Biochemist: The target is a bacterial nucleotidyltransferase family protein: MALQADFRDLLEVFDEEGVEYLLIGGYAVAFHARPRMTKDLDLWIAASATNRSRVERALVRFGAPSKIIETFRGAAIDEIVYIGSPPVRVDLLQQIPGIEFEEAYGRRLAGQWEGVPVSVISREDLIRAKRAAGRPQDLLDAEILEKLG
The starting antibody Fv is: VH: DVQLQESGPSLVKPSQTLSLTCSVTGDSVTSDKWSWIRKFPGNRLEYMGYVILEGLTLYNPSLKSRISITRDTSKNQYYLDLNSVTTEDTATYYCANLRNGYWGQGTLVTVSA VL: DIVLTQSPATLSVTPGNSVSLSCRASQSVRSLFHWYQQKSHESPRLLIKYANELHSGIPSRFRGRGRGTRFRLSINSVETEDFGMYFCQQSWSAYPTFGGGTKLEIK
How does it sit?

Structural biologist: Numbering each chain sequentially, heavy CDR-H2 lies against target Tyr27, Phe31 and Trp113 and forms backbone hydrogen bonds with Gln112 and Glu114. The light chain meets target Arg123, Ile127 and the C-terminal residues. All structures and binding changes here are computed, and none is confirmed by measurement.

Biochemist: Does light Leu32Arg, in CDR-L1, strengthen binding?

Structural biologist: No, predicted binding weakens. Leucine rests against target Lys147 and Leu148. Arginine gains backbone hydrogen bonds but loses Leu148 and approaches target Arg123, which probably repels it.

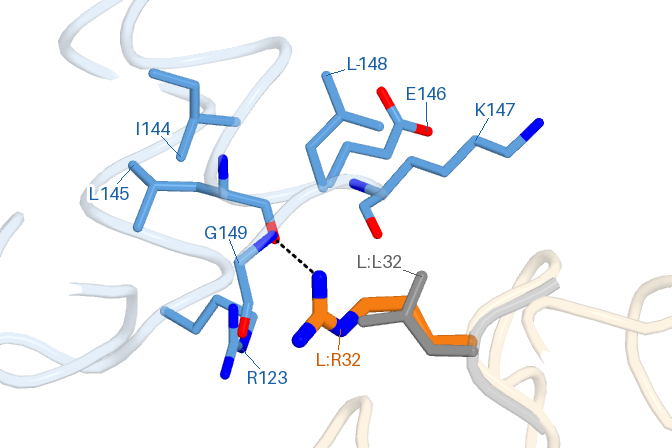
Light Leu32Arg near target Arg123, Lys147 and Leu148, with the old side chain gray, the new orange and the target blue. Only one of the repeated predictions is pictured each time, with dashes for its possible hydrogen bonds; the discussion ignores those that don't recur across predictions.

Biochemist: In which direction does heavy Leu56Met push binding?

Structural biologist: Nowhere much, by prediction, so leucine stays. Methionine keeps this CDR-H2 position's contacts with target Phe31 and Trp113 and adds Tyr27. Both flexible, greasy side chains apparently suit these rings.

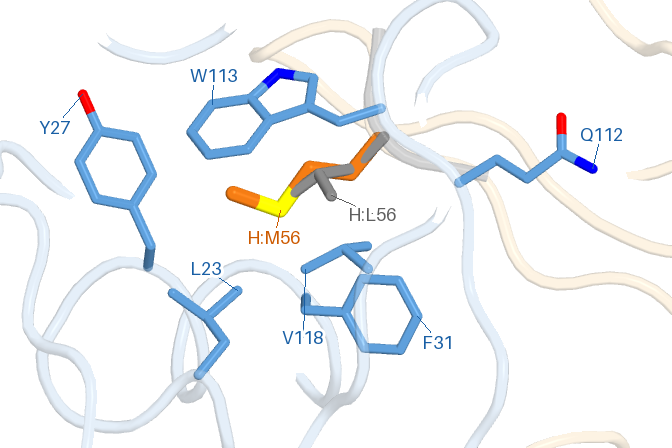
Heavy Leu56Met among target Tyr27, Phe31 and Trp113.

Biochemist: What is the expected effect of heavy Tyr59Ala with light Trp92Arg?

Structural biologist: They are expected to diminish binding. Alanine loses tyrosine's contact with target Gln112. Arginine, in CDR-L3, keeps a backbone hydrogen bond to target Arg123 but loses tryptophan's packing against Arg123, Ile127 and Glu146. Either lost ring could be responsible.

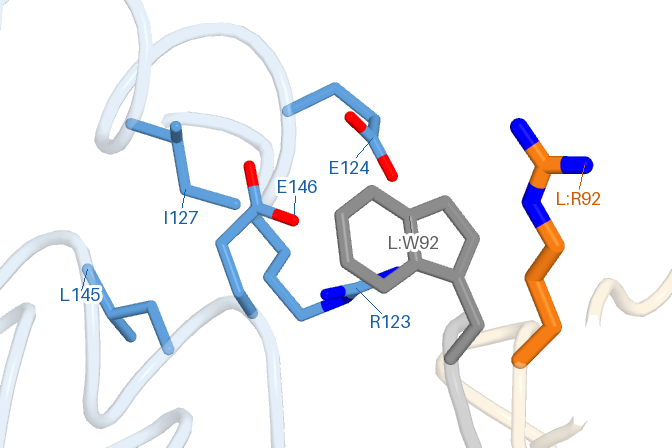
Light Trp92Arg beside target Arg123, Ile127 and Glu146.

Biochemist: Do heavy Ile52Met and Glu54Asp together tighten the hold?

Structural biologist: Yes, predicted binding strengthens, and this becomes the parent sequence. Isoleucine only grazes target Ala30, whereas methionine reaches Ala30, Phe31 and Pro35. Aspartate keeps target Trp113 and trades Leu3 and Tyr27 for a hydrogen bond to Gln4. Heavy Lys33 also gains bonds to the target backbone at Ala30 and Ala33, losing His32. This step alone cannot divide the credit.

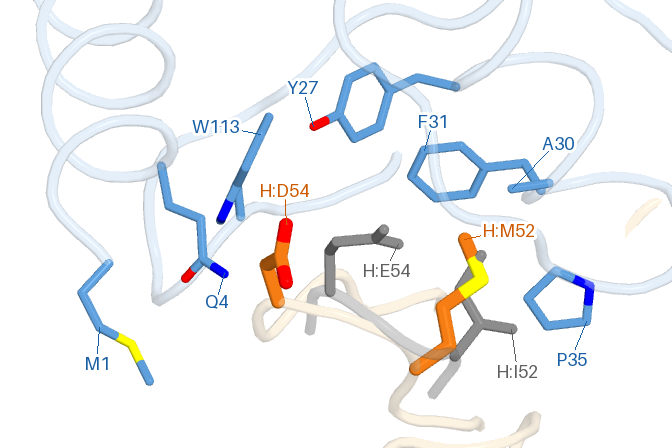
Heavy Ile52Met and Glu54Asp near target Gln4, Ala30, Phe31, Pro35 and Trp113.

Biochemist: Which way does heavy Gly55Glu move binding?

Structural biologist: Downward, in the model. The backbone hydrogen bond with target Glu114 survives, so the contacts don't explain it. The loop may need glycine's flexibility, or the two glutamates may repel.

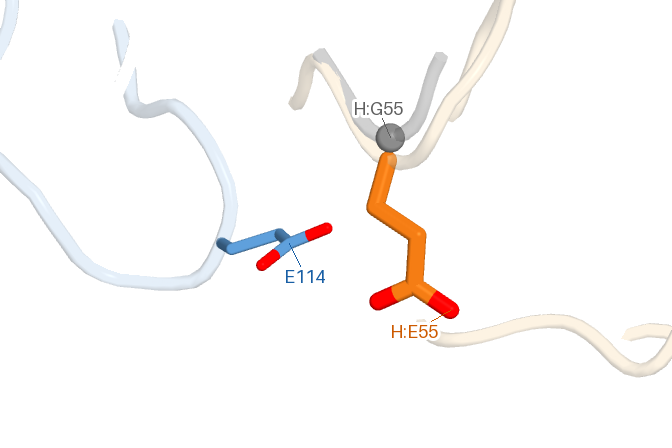
Heavy Gly55Glu beside target Glu114.

Biochemist: What should we expect from heavy Leu56Tyr?

Structural biologist: Much weaker predicted binding. In this parent sequence, leucine nestles against target Tyr27, Phe31 and Trp113. With tyrosine, no reliable complex emerges, perhaps because its rigid ring cannot fit there.

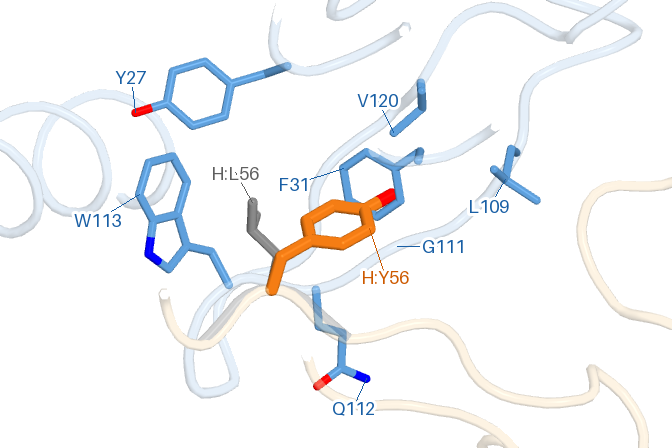
Heavy Leu56Tyr laid onto the earlier pose, near target Tyr27, Phe31 and Trp113.

Biochemist: Does heavy Leu56Tyr strengthen binding when paired with heavy Tyr50Lys?

Structural biologist: No, predicted binding falls sharply, and placement is again uncertain. The pair replaces both the leucine and a tyrosine that hydrogen-bonds to target Phe31's backbone. Leu56Tyr does this much alone, so lysine's effect is unknown.

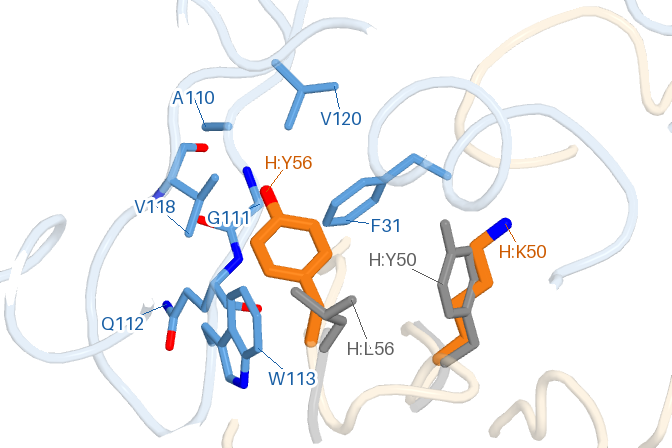
Heavy Tyr50Lys and Leu56Tyr laid onto the earlier pose, near target Phe31 and Trp113.

Biochemist: Where do heavy Asp54Leu and Leu56His take binding?

Structural biologist: Far downward, by prediction, without a trustworthy pose. Leucine cannot make aspartate's side-chain hydrogen bond to target Gln4, and histidine brings a polar ring to the aromatic patch. Either could contribute.

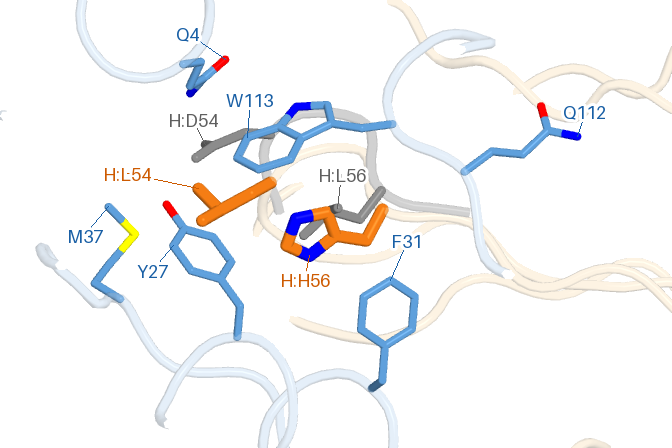
Heavy Asp54Leu and Leu56His laid onto the earlier pose, near target Gln4, Phe31 and Trp113.

Biochemist: What is expected of heavy Tyr50Asp with light Ser91Gly?

Structural biologist: A large predicted loss. Aspartate drops the hydrogen bond to target Phe31, and glycine only brushes target Arg123, where serine's backbone forms a bond. Heavy Lys33 also loses target Ala30, Ala33 and Pro35. Both chains give up anchors, so I can't blame one mutation.

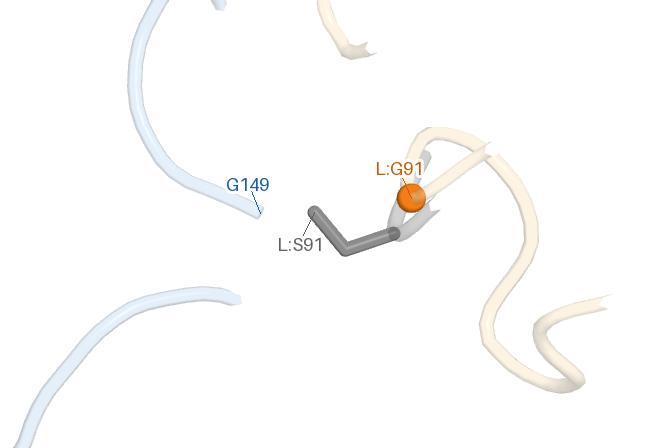
Light Ser91Gly near target Gly149.

Biochemist: Does heavy Leu56Val improve the grip?

Structural biologist: No, modelled binding is far weaker, with no dependable pose. Valine is hydrophobic but shorter and branched near the backbone, so it probably cannot reach the three target rings as leucine does.

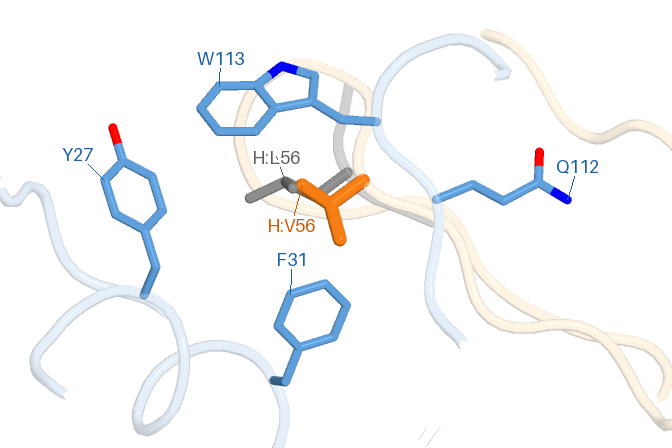
Heavy Leu56Val laid onto the earlier pose, near target Tyr27, Phe31 and Trp113.

Biochemist: In which direction does heavy Asp54Pro push binding?

Structural biologist: Downward, as computed. Proline touches target Tyr27 and Trp113 but loses the hydrogen bonds to Gln4 and Trp113, and heavy Leu53 leaves target Pro35. Its ring removes the backbone NH and may distort the loop.

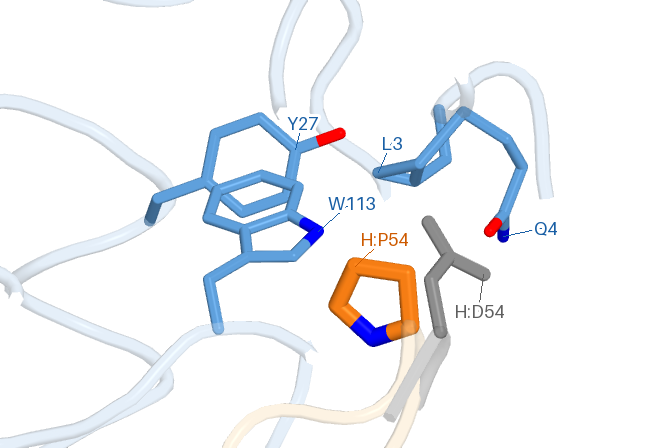
Heavy Asp54Pro near target Gln4, Tyr27 and Trp113.

Biochemist: And the expected effect of heavy Asp54Glu?

Structural biologist: It is expected to enhance binding, giving a new parent sequence. Glutamate keeps the packing on target Gln4 and Trp113 and the backbone bond to Trp113, but loses the Gln4 hydrogen bond, so the contacts don't explain the gain. With the original glutamate restored, the advance over the start belongs to heavy Ile52Met.

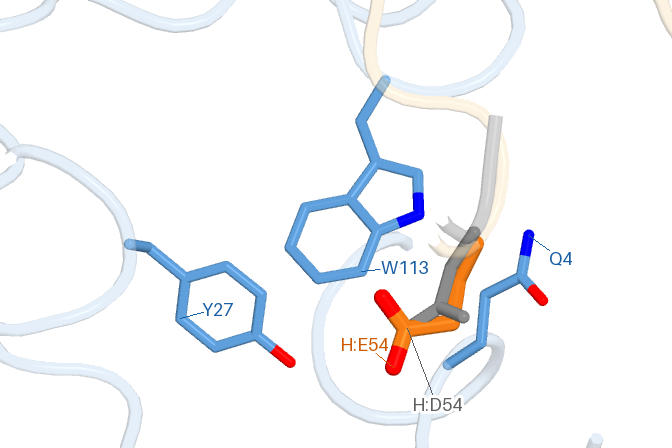
Heavy Asp54Glu near target Gln4, Tyr27 and Trp113.

Biochemist: Do heavy Leu53Met and Gly55Glu strengthen binding?

Structural biologist: No, predicted binding weakens. Methionine keeps target Pro35 and adds Tyr27, and position 55 keeps its backbone bond, while light Arg30 loses a salt bridge to target Glu124. Gly55Glu is unfavorable alone earlier, so methionine may not be the cause.

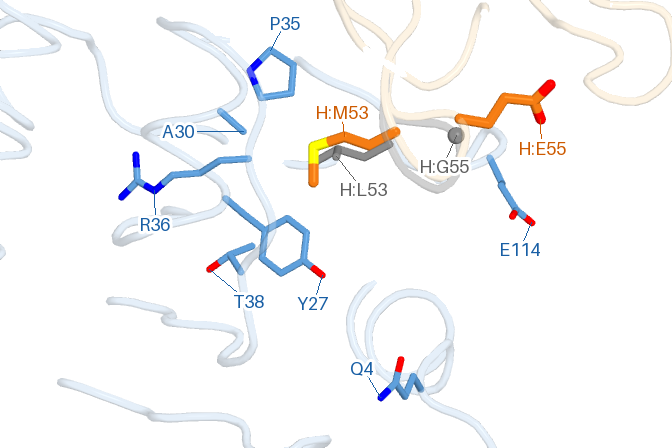
Heavy Leu53Met and Gly55Glu near target Tyr27, Pro35 and Glu114.

Biochemist: Which way does heavy Leu53Ile alone move binding?

Structural biologist: Downward, the prediction says. Both side chains touch target Pro35, but heavy Gly55 loses its bond with target Glu114. Branching near the backbone may shift the loop.

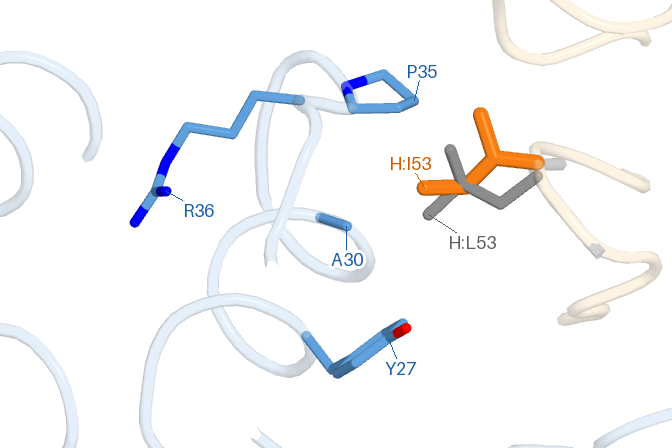
Heavy Leu53Ile beside target Pro35.

Biochemist: What do you expect from light Pro96Ile, in CDR-L3?

Structural biologist: Stronger predicted binding, so it joins the parent sequence. Neither residue makes lasting contact with the target, but neighboring light Tyr95 gains a hydrogen bond to target Ala110's backbone. Removing proline may let the loop settle closer.

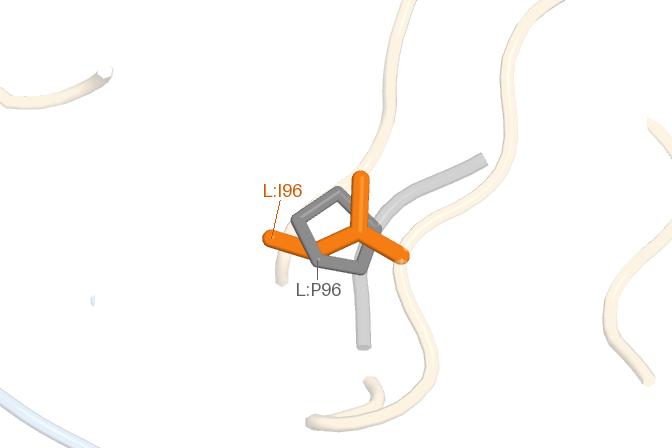
Light Pro96Ile, with no target residue close enough to draw.

Biochemist: Does heavy Leu56Glu strengthen the hold?

Structural biologist: No, predicted binding drops steeply, and the pose cannot be trusted. Burying a charge where leucine meets target Tyr27, Phe31 and Trp113 is probably costly.

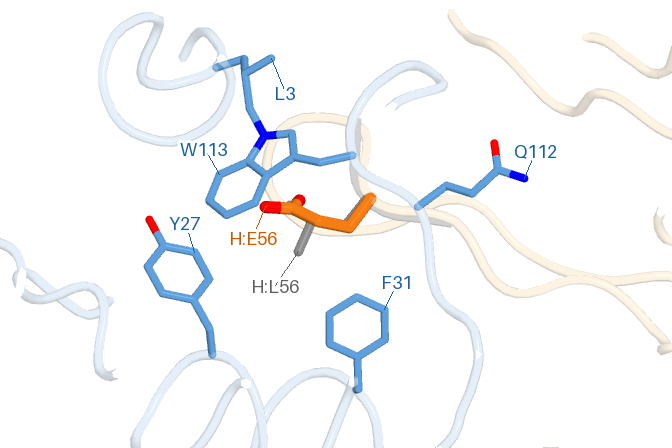
Heavy Leu56Glu laid onto the earlier pose, near target Tyr27, Phe31 and Trp113.

Biochemist: Which design is best overall?

Structural biologist: The one carrying heavy Ile52Met and light Pro96Ile, with a confidently modelled interface and far stronger predicted binding than the start: VH: DVQLQESGPSLVKPSQTLSLTCSVTGDSVTSDKWSWIRKFPGNRLEYMGYVMLEGLTLYNPSLKSRISITRDTSKNQYYLDLNSVTTEDTATYYCANLRNGYWGQGTLVTVSA VL: DIVLTQSPATLSVTPGNSVSLSCRASQSVRSLFHWYQQKSHESPRLLIKYANELHSGIPSRFRGRGRGTRFRLSINSVETEDFGMYFCQQSWSAYITFGGGTKLEIK

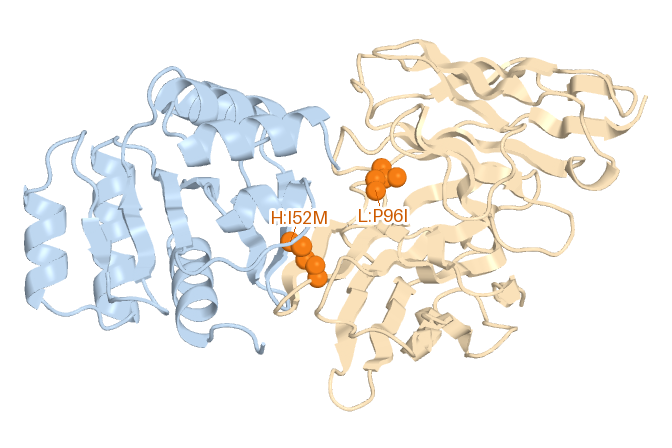
The final complex, with the target pale blue, the binder pale orange and the side chains changed from the start as orange spheres.

Biochemist: So what does this target want?

Structural biologist: The predictions favor flexible hydrophobic side chains in CDR-H2: methionine at heavy 52 against target Ala30, Phe31 and Pro35, leucine at 53, and leucine or methionine at 56 against target Tyr27, Phe31 and Trp113. They favor glycine at heavy 55 and glutamate at 54, which finally hydrogen-bonds to target Tyr27. In the light chain, they prefer leucine at 32 and isoleucine over proline at 96. Heavy Tyr50 and Tyr59 and light Ser91 and Trp92 look worth keeping, though they change only in pairs. Above all, they disfavor rings, charge or a short branch at heavy 56, followed by proline at heavy 54, isoleucine at heavy 53, glutamate at heavy 55 and added positive charge near target Arg123.